Target, a cell division protein from Campylobacter (possibly a single domain of it): MKTNDEKIAEQDLIYEINILLDAMLLYAGVKRERLADAAQLYIENIDVVLQNSDASGADEVIAVVEFLRSKYAELFENKG

Starting antibody Fv: VH: QITLKESGPTLVKPTQTLTLTCTFSGFDFDEAPVLLSWIRQPPGKALEWLASIDKLDVKSYNPSLKSRLTVTKDTSKNQVVLTMTNMDPVDTATYYCAREYISSFDYWGQGTLVTVSS VL: DIQMTQSPSSLSTSVGDRVTITCRASQDVSNFLAWYQQKPGKAPKLLIYDASTLQSGVASRFSGSGSGTDFTFTISSLQPEDVATYFCQQLYSGPDTFGQGTKLEIK

Modelled complex:
Amino acid sequence: MKTNDEKIAEQDLIYEINILLDAMLLYAGVKRERLADAAQLYIENIDVVLQNSDASGADEVIAVVEFLRSKYAELFENKG
Amino acid sequence: QITLKESGPTLVKPTQTLTLTCTFSGFDFDEAPVLLSWIRQPPGKALEWLASIDKLDVKSYNPSLKSRLTVTKDTSKNQVVLTMTNMDPVDTATYYCAREYISSFDYWGQGTLVTVSS
Amino acid sequence: DIQMTQSPSSLSTSVGDRVTITCRASQDVSNFLAWYQQKPGKAPKLLIYDASTLQSGVASRFSGSGSGTDFTFTISSLQPEDVATYFCQQLYSGPDTFGQGTKLEIK
């Protein structure tokens, strides 16, 4: 049986991972109103991007984000 | 069996708006990780990608044509619709609907030739 | 926009010969590259995706290699039915640009 403390710790970790993904996508320039779409596309494209990449560690995340910026430009703010 | 078919006018006058419909079957667009795309090919020239749309209504447009293009979908009818405004004779081409799945266009419609002339 | 440059623009060779077509991307497209065959009056047919993966149902004489910016498409032994125009396409960045095509003929 998971204790209430163990459930809270797991929920806190899942929450922190989710807000870090969201913050990373926002920092990369994703429009706030498209954040949920971008997060879903990030997850759906991890495998296809990484099978075509030698990236490791944090560079894996960067590779997927740069692919989204290139492929799904509409999700990102245009500074021009 | 996966199929796509383009329908719409074959002759359009300059300045008019072109509307093309892609009717697809053989896959569930709302569940598949695919895009439906419009590509055109002027006679004897290279293929040119125009627009794409996915199940999440994420749309992408060729930047050089973005102001003239609109892509929409009606998944209850298995349709994707392209609208291109202010047609010109240089827009004469075969227009294709194609499905993008895992970094390739694996299924294409037969194409429809649209001629823009007075 | 990523420009795709194919070479040669046309090629005339004999049945049984090895055919090589190259495609250069103006920017790194990783392995997001496909090769298509197009016969007159027909839509393109996918041959190779991810630069080197043969599509199901495509003859084994077709192959692809390369990554990043330089890609090669090969027909190991040309057959009469291979007369067509061949296109590369990058799918890394929008717009998903195509090469201008290579028209393949038999002498």

The site was a largely helical surface, where target L41, V49, F67, Y72 and L75 offered nonpolar packing and target E44 and K71 offered opposite charges. In CDR-H2, heavy K55 formed a salt bridge with target E44, while heavy L56 and V58 covered nonpolar side chains. Target K71 was paired with both heavy E100 and light D96. CDR-L3 lay along target F67, S70 and K71, and CDR-L1 reached target V49, N52 and F67.

Residues are numbered sequentially along each chain, not by an antibody scheme. Every structure and outcome here came from computational prediction of the interface, and none was measured. Each variant was compared with the incumbent, the best design up to that point, beginning with the starting Fv.

Light Y92I+G94D: a worse predicted binder. In CDR-L3, light Y92 had rested against target F67 and S70, and light G94 had shared a backbone-to-backbone hydrogen bond with target S70. The variant could not be placed reliably on the target, so its new contacts were unknown. Losing the aromatic ring or crowding the glycine position could each have been responsible, and the pair did not separate them.

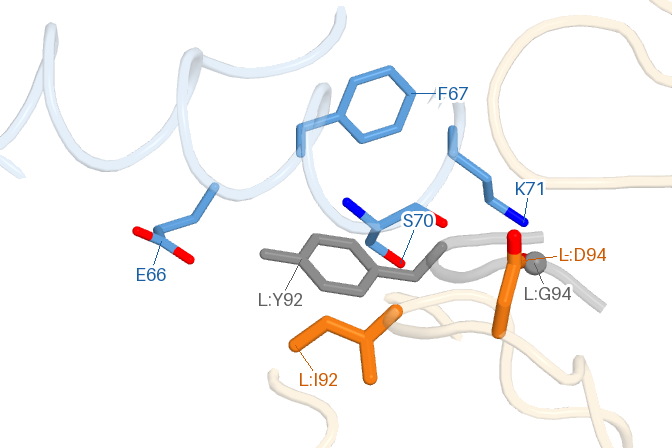
Light Y92I+G94D beside target E66, F67, S70 and K71, with old side chains in gray, new ones in orange and target residues in blue. Each close-up shows one of several predicted models, with close polar atoms joined by dashes; only those that persist from model to model count as bonds in the text.

Light L91F was a loss for predicted binding. Light L91, also in CDR-L3, had hydrogen-bonded to target K71 through its backbone, and with phenylalanine no dependable binding geometry emerged. Phenylalanine has the same backbone atoms, so the effect was probably indirect: the larger ring may have shifted the loop that presented them to the lysine.

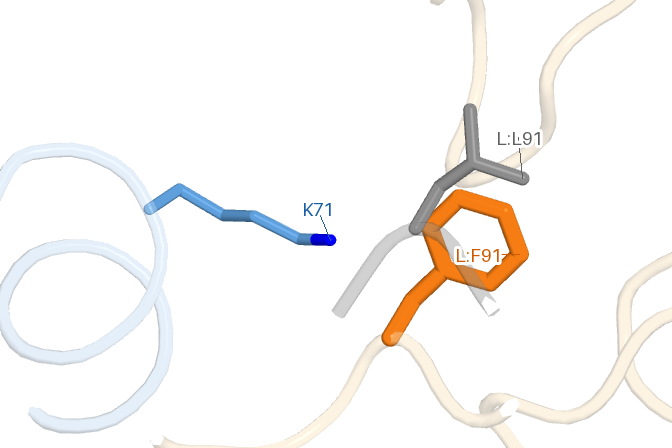
Light L91F with target K71.

If tested, light G94W was expected to come out behind the incumbent. The backbone hydrogen bond between light G94 and target S70 had required the two main chains to approach closely, and the tryptophan variant gave only an uncertain complex. Glycine fits tight spaces and adopts backbone angles that are costly for other residues, and either property could have mattered here.

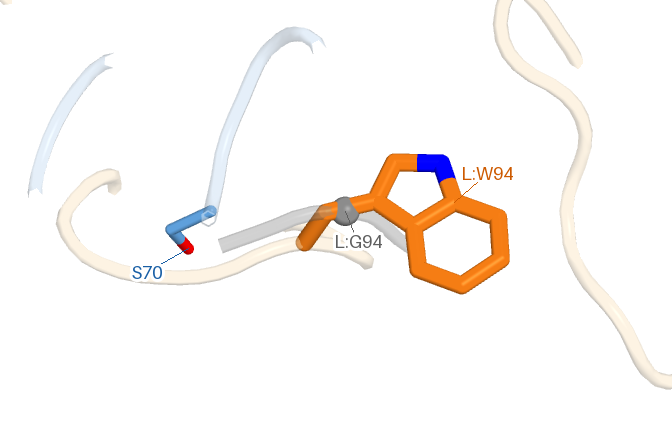
Light G94W with target S70.

Applied to the incumbent, light F32W disfavored modelled binding. In CDR-L1, light F32 had packed against target V49 and F67, a natural hydrophobic match. Tryptophan kept the aromatic character but added bulk and a polar NH, and its placement remained unresolved. The patch may have been unable to accommodate the larger ring.

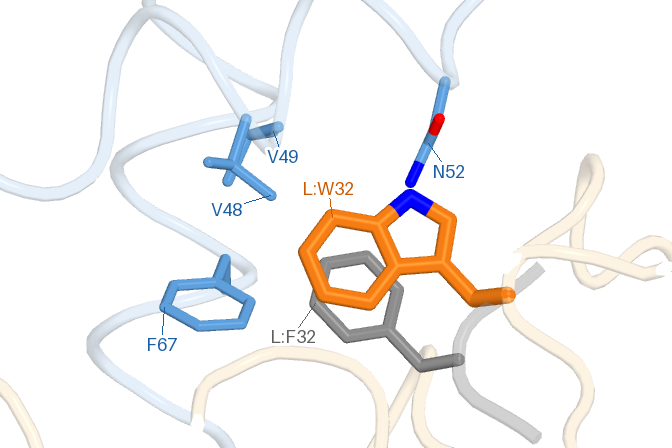
Light F32W among target V48, V49, N52 and F67.

Light L91D was flagged as down in predicted affinity. An acid near target K71 might have seemed complementary, but the original contact had used the backbone, and the lysine already had two acidic partners. No trustworthy pose was obtained. Aspartate may have removed nonpolar support for the loop while adding excess negative charge.

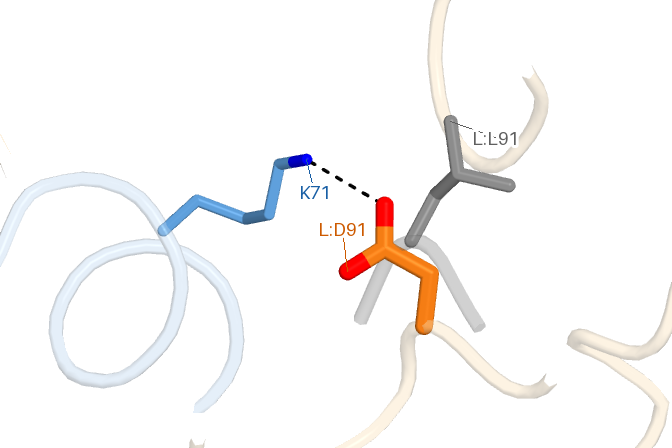
Light L91D with target K71.

Light L91E: a weaker binder in the prediction. Glutamate carried the same charge one methylene farther out, yet the complex was again too uncertain to show whether the backbone bond to target K71 survived. With an aromatic residue and both acids behind leucine, the simplest inference was that this position depended on leucine's particular shape and nonpolar character.

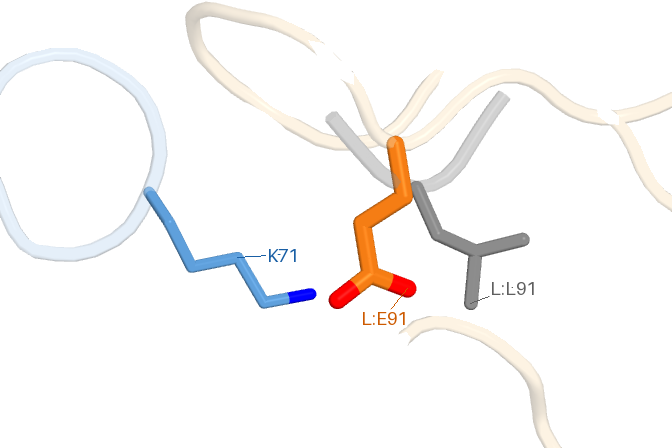
Light L91E, superimposed on the earlier design's pose, with target K71.

Heavy V58E was a large loss for predicted binding. In CDR-H2, heavy V58 had sat against target Y72 and L75, whereas the variant found no convincing position on the target. Burying a carboxylate against these side chains would strip away its water without supplying a countercharge, a plausible reason for the size of the drop.

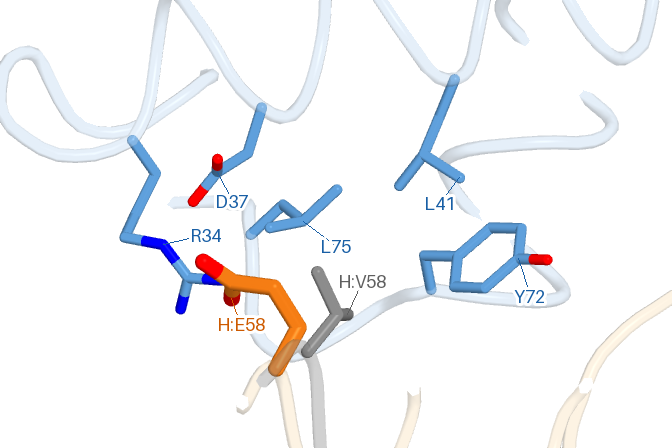
Heavy V58E, superimposed on the earlier design's pose, with target R34, D37, L41, Y72 and L75.

Heavy D57T + light L91Q was expected to trail the incumbent in a binding test. Heavy D57 in CDR-H2 had only grazed target R34, while light L91 had supplied its backbone bond to target K71. Neither new residue could be assigned reliable contacts. The result agreed with the earlier preference for leucine at light 91, although the heavy substitution could also have contributed.

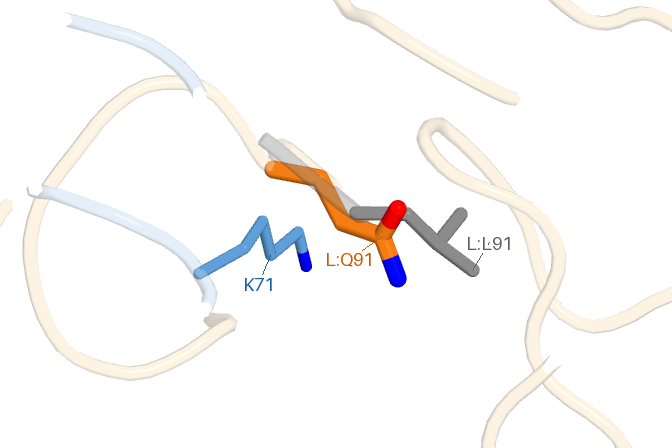
Light L91Q with target K71.

On the incumbent, heavy E100R strongly disfavored computed binding. Heavy E100 in CDR-H3 had formed one of the two salt bridges to target K71, and reversing its charge left no well-defined complex. Arginine presumably both removed an attraction and put a bulky positive group next to the lysine. The starting Fv remained the incumbent.

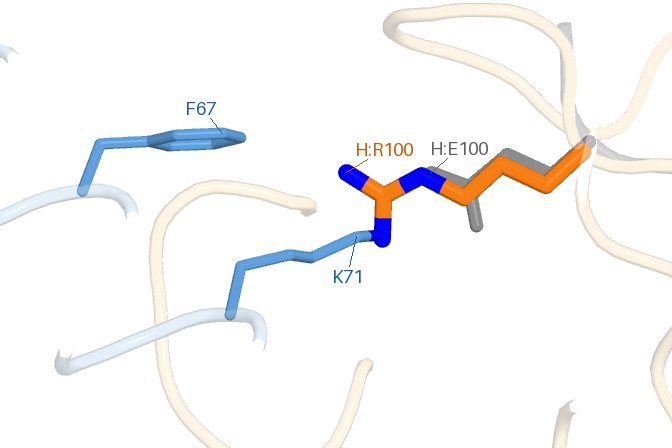
Heavy E100R, superimposed on the earlier design's pose, with target F67 and K71.

Heavy P33R+L56F was flagged as sharply up in predicted affinity. Heavy P33 in CDR-H1 had made no consistent contact, but arginine reached target E44 and N45 and packed against them. Heavy F56 in CDR-H2 retained leucine's packing with target Q40 and L41, extended it to target D37, and made a backbone hydrogen bond to target R34. Elsewhere, heavy A32 came to rest on target E44, and light N31 gained a hydrogen bond to target N52.

Arginine's charge may have suited this acidic stretch, although it formed no salt bridge in the model, and the phenyl ring may have covered the helix more fully. Neither substitution could be credited alone. Both were carried forward in the new incumbent.

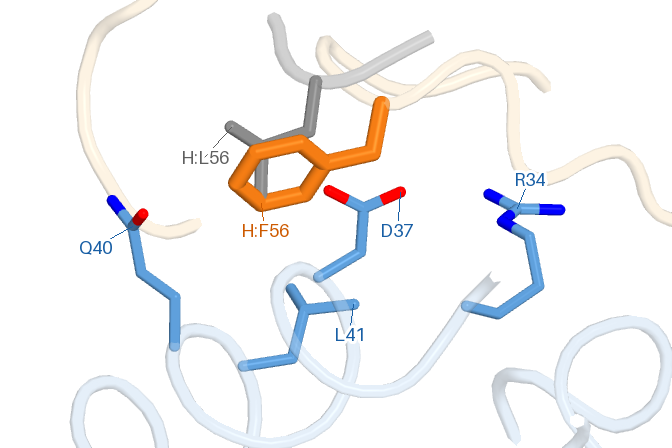
Heavy L56F with target R34, D37, Q40 and L41.

Heavy D57F + light G94Y: a much worse predicted binder. Heavy 57 only skimmed target R34 and E74, whether as aspartate or phenylalanine. Light Y94 leaned on target K71, but the backbone bond that glycine had made with target S70 was gone, as was the hydrogen bond from light S93 to the same serine. These losses suggested a displaced CDR-L3, consistent with the result for light G94W, without excluding a cost from heavy D57F.

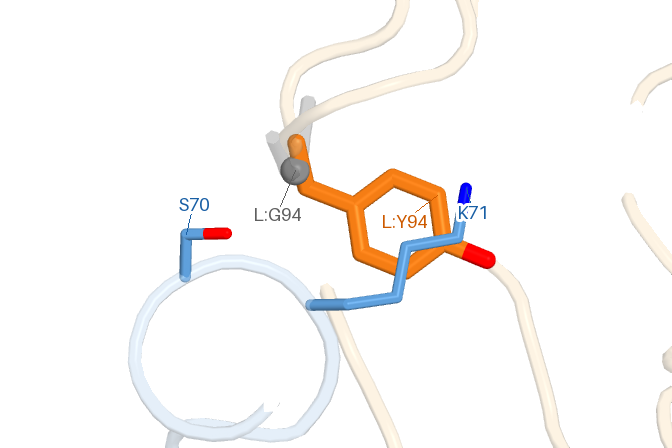
Light G94Y with target S70 and K71.

Light N31A was a gain for predicted binding. Light N31 in CDR-L1 had both packed against and hydrogen-bonded to target N52, a loop residue, and alanine kept only the packing. The contacts alone did not explain the improvement. A hydrogen bond between two flexible amides competes with water and may have been worth less than the cost of holding them in place. The substitution joined the incumbent.

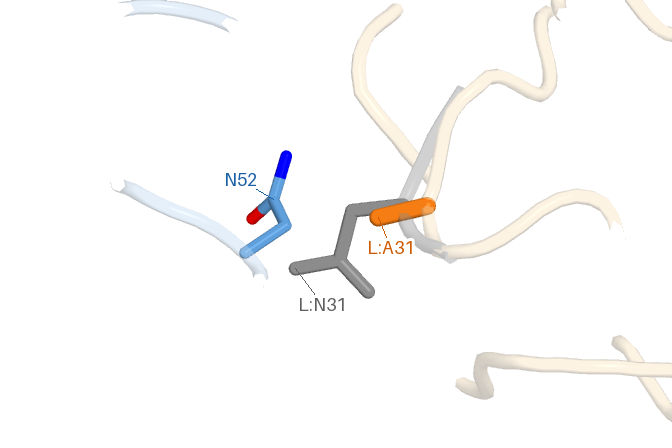
Light N31A with target N52.

If tested, light F32V was expected to fall behind the incumbent. The phenyl ring by then spanned target V48, V49 and F67, while valine merely brushed target N52. Light L91 also lost its backbone bond to target K71, and light Y92 lost its packing with target F67 and S70. New packing of heavy D54 on target Y72 and a new backbone hydrogen bond from light G94 to target S70 did not compensate. Together with the tryptophan result, this suggested that phenylalanine was the size that fitted, perhaps also steadying CDR-L3.

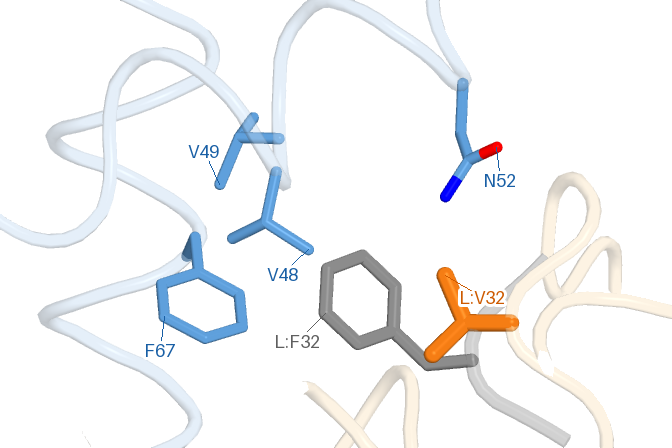
Light F32V among target V48, V49, N52 and F67.

Applied to the incumbent, heavy F105L favored modelled binding. This CDR-H3 position had no persistent contact with the target before or after, and the only contact change was the loss of a hydrogen bond from light S30 to the backbone of target N52. The contacts therefore offered no explanation, though altered packing within the Fv was a possibility. The substitution was retained.

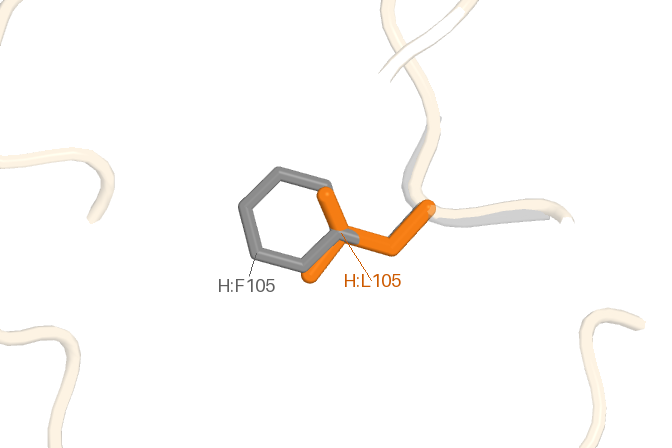
Heavy F105L, with no target residue near enough to be drawn.

Heavy F56L+D106E was flagged as down in predicted affinity. The restored leucine kept the backbone bond to target R34 and the packing with target D37, Q40 and L41, so those contacts did not require phenylalanine. Heavy 106 in CDR-H3 made no stable target contact with either acid. Heavy R33 even gained a hydrogen bond to the backbone of target E44 and packing with target V48. Leucine may have filled the same surface less completely, but an indirect cost of heavy D106E could not be ruled out.

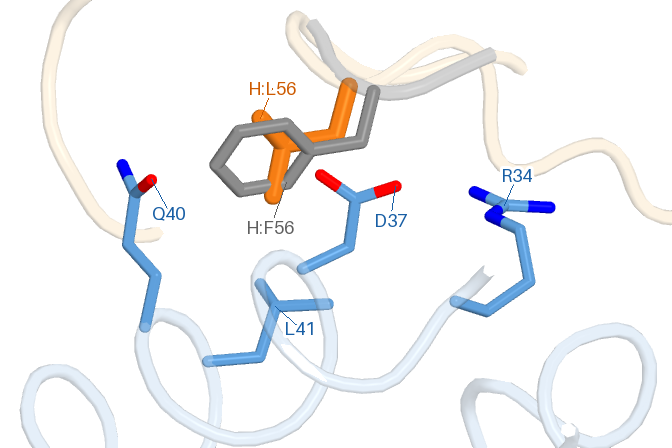
Heavy F56L with target R34, D37, Q40 and L41.

Light D96E: essentially no change in predicted binding. Both acids at this CDR-L3 position formed the salt bridge with target K71, and the flexible side chains probably absorbed the extra methylene. The incumbent kept aspartate.

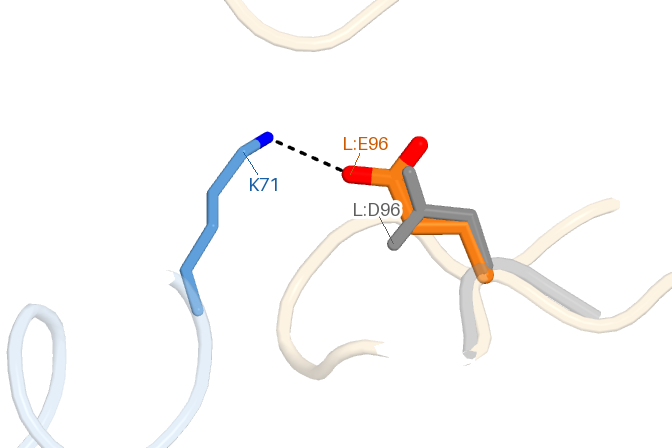
Light D96E with target K71.

The best design overall carried heavy P33R+L56F+F105L and light N31A. It was predicted to bind far better than the starting Fv, and its interface was modelled with confidence.

Final sequence: VH: QITLKESGPTLVKPTQTLTLTCTFSGFDFDEARVLLSWIRQPPGKALEWLASIDKFDVKSYNPSLKSRLTVTKDTSKNQVVLTMTNMDPVDTATYYCAREYISSLDYWGQGTLVTVSS VL: DIQMTQSPSSLSTSVGDRVTITCRASQDVSAFLAWYQQKPGKAPKLLIYDASTLQSGVASRFSGSGSGTDFTFTISSLQPEDVATYFCQQLYSGPDTFGQGTKLEIK

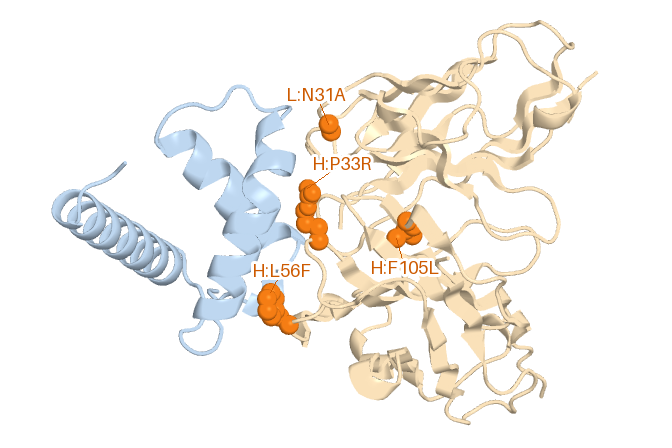
The whole final complex, with the target in pale blue, the binder in pale orange and the side chains that differ from the start as orange spheres.

The predictions favored a binder that answered the site's two central charges: acids at heavy 100 and light 96 around target K71, with either aspartate or glutamate serving at light 96, and heavy K55, which was never varied, opposite target E44. For packing, they favored valine at heavy 58 against target Y72 and L75, and phenylalanine at light 32 across target V48, V49 and F67. The largest gain came from heavy R33 and F56 together, along the target surface from R34 to N45. Alanine was preferred to asparagine at light 31, and leucine to phenylalanine at heavy 105, for reasons the contacts left open.

In CDR-L3, the predictions favored keeping light L91 and G94, whose backbones held target K71 and S70 and whose replacement accompanied a loss every time. The changes to avoid were a positive charge at heavy 100, an acid at heavy 58, a bulky side chain at light 94, and a residue markedly larger or smaller than phenylalanine at light 32.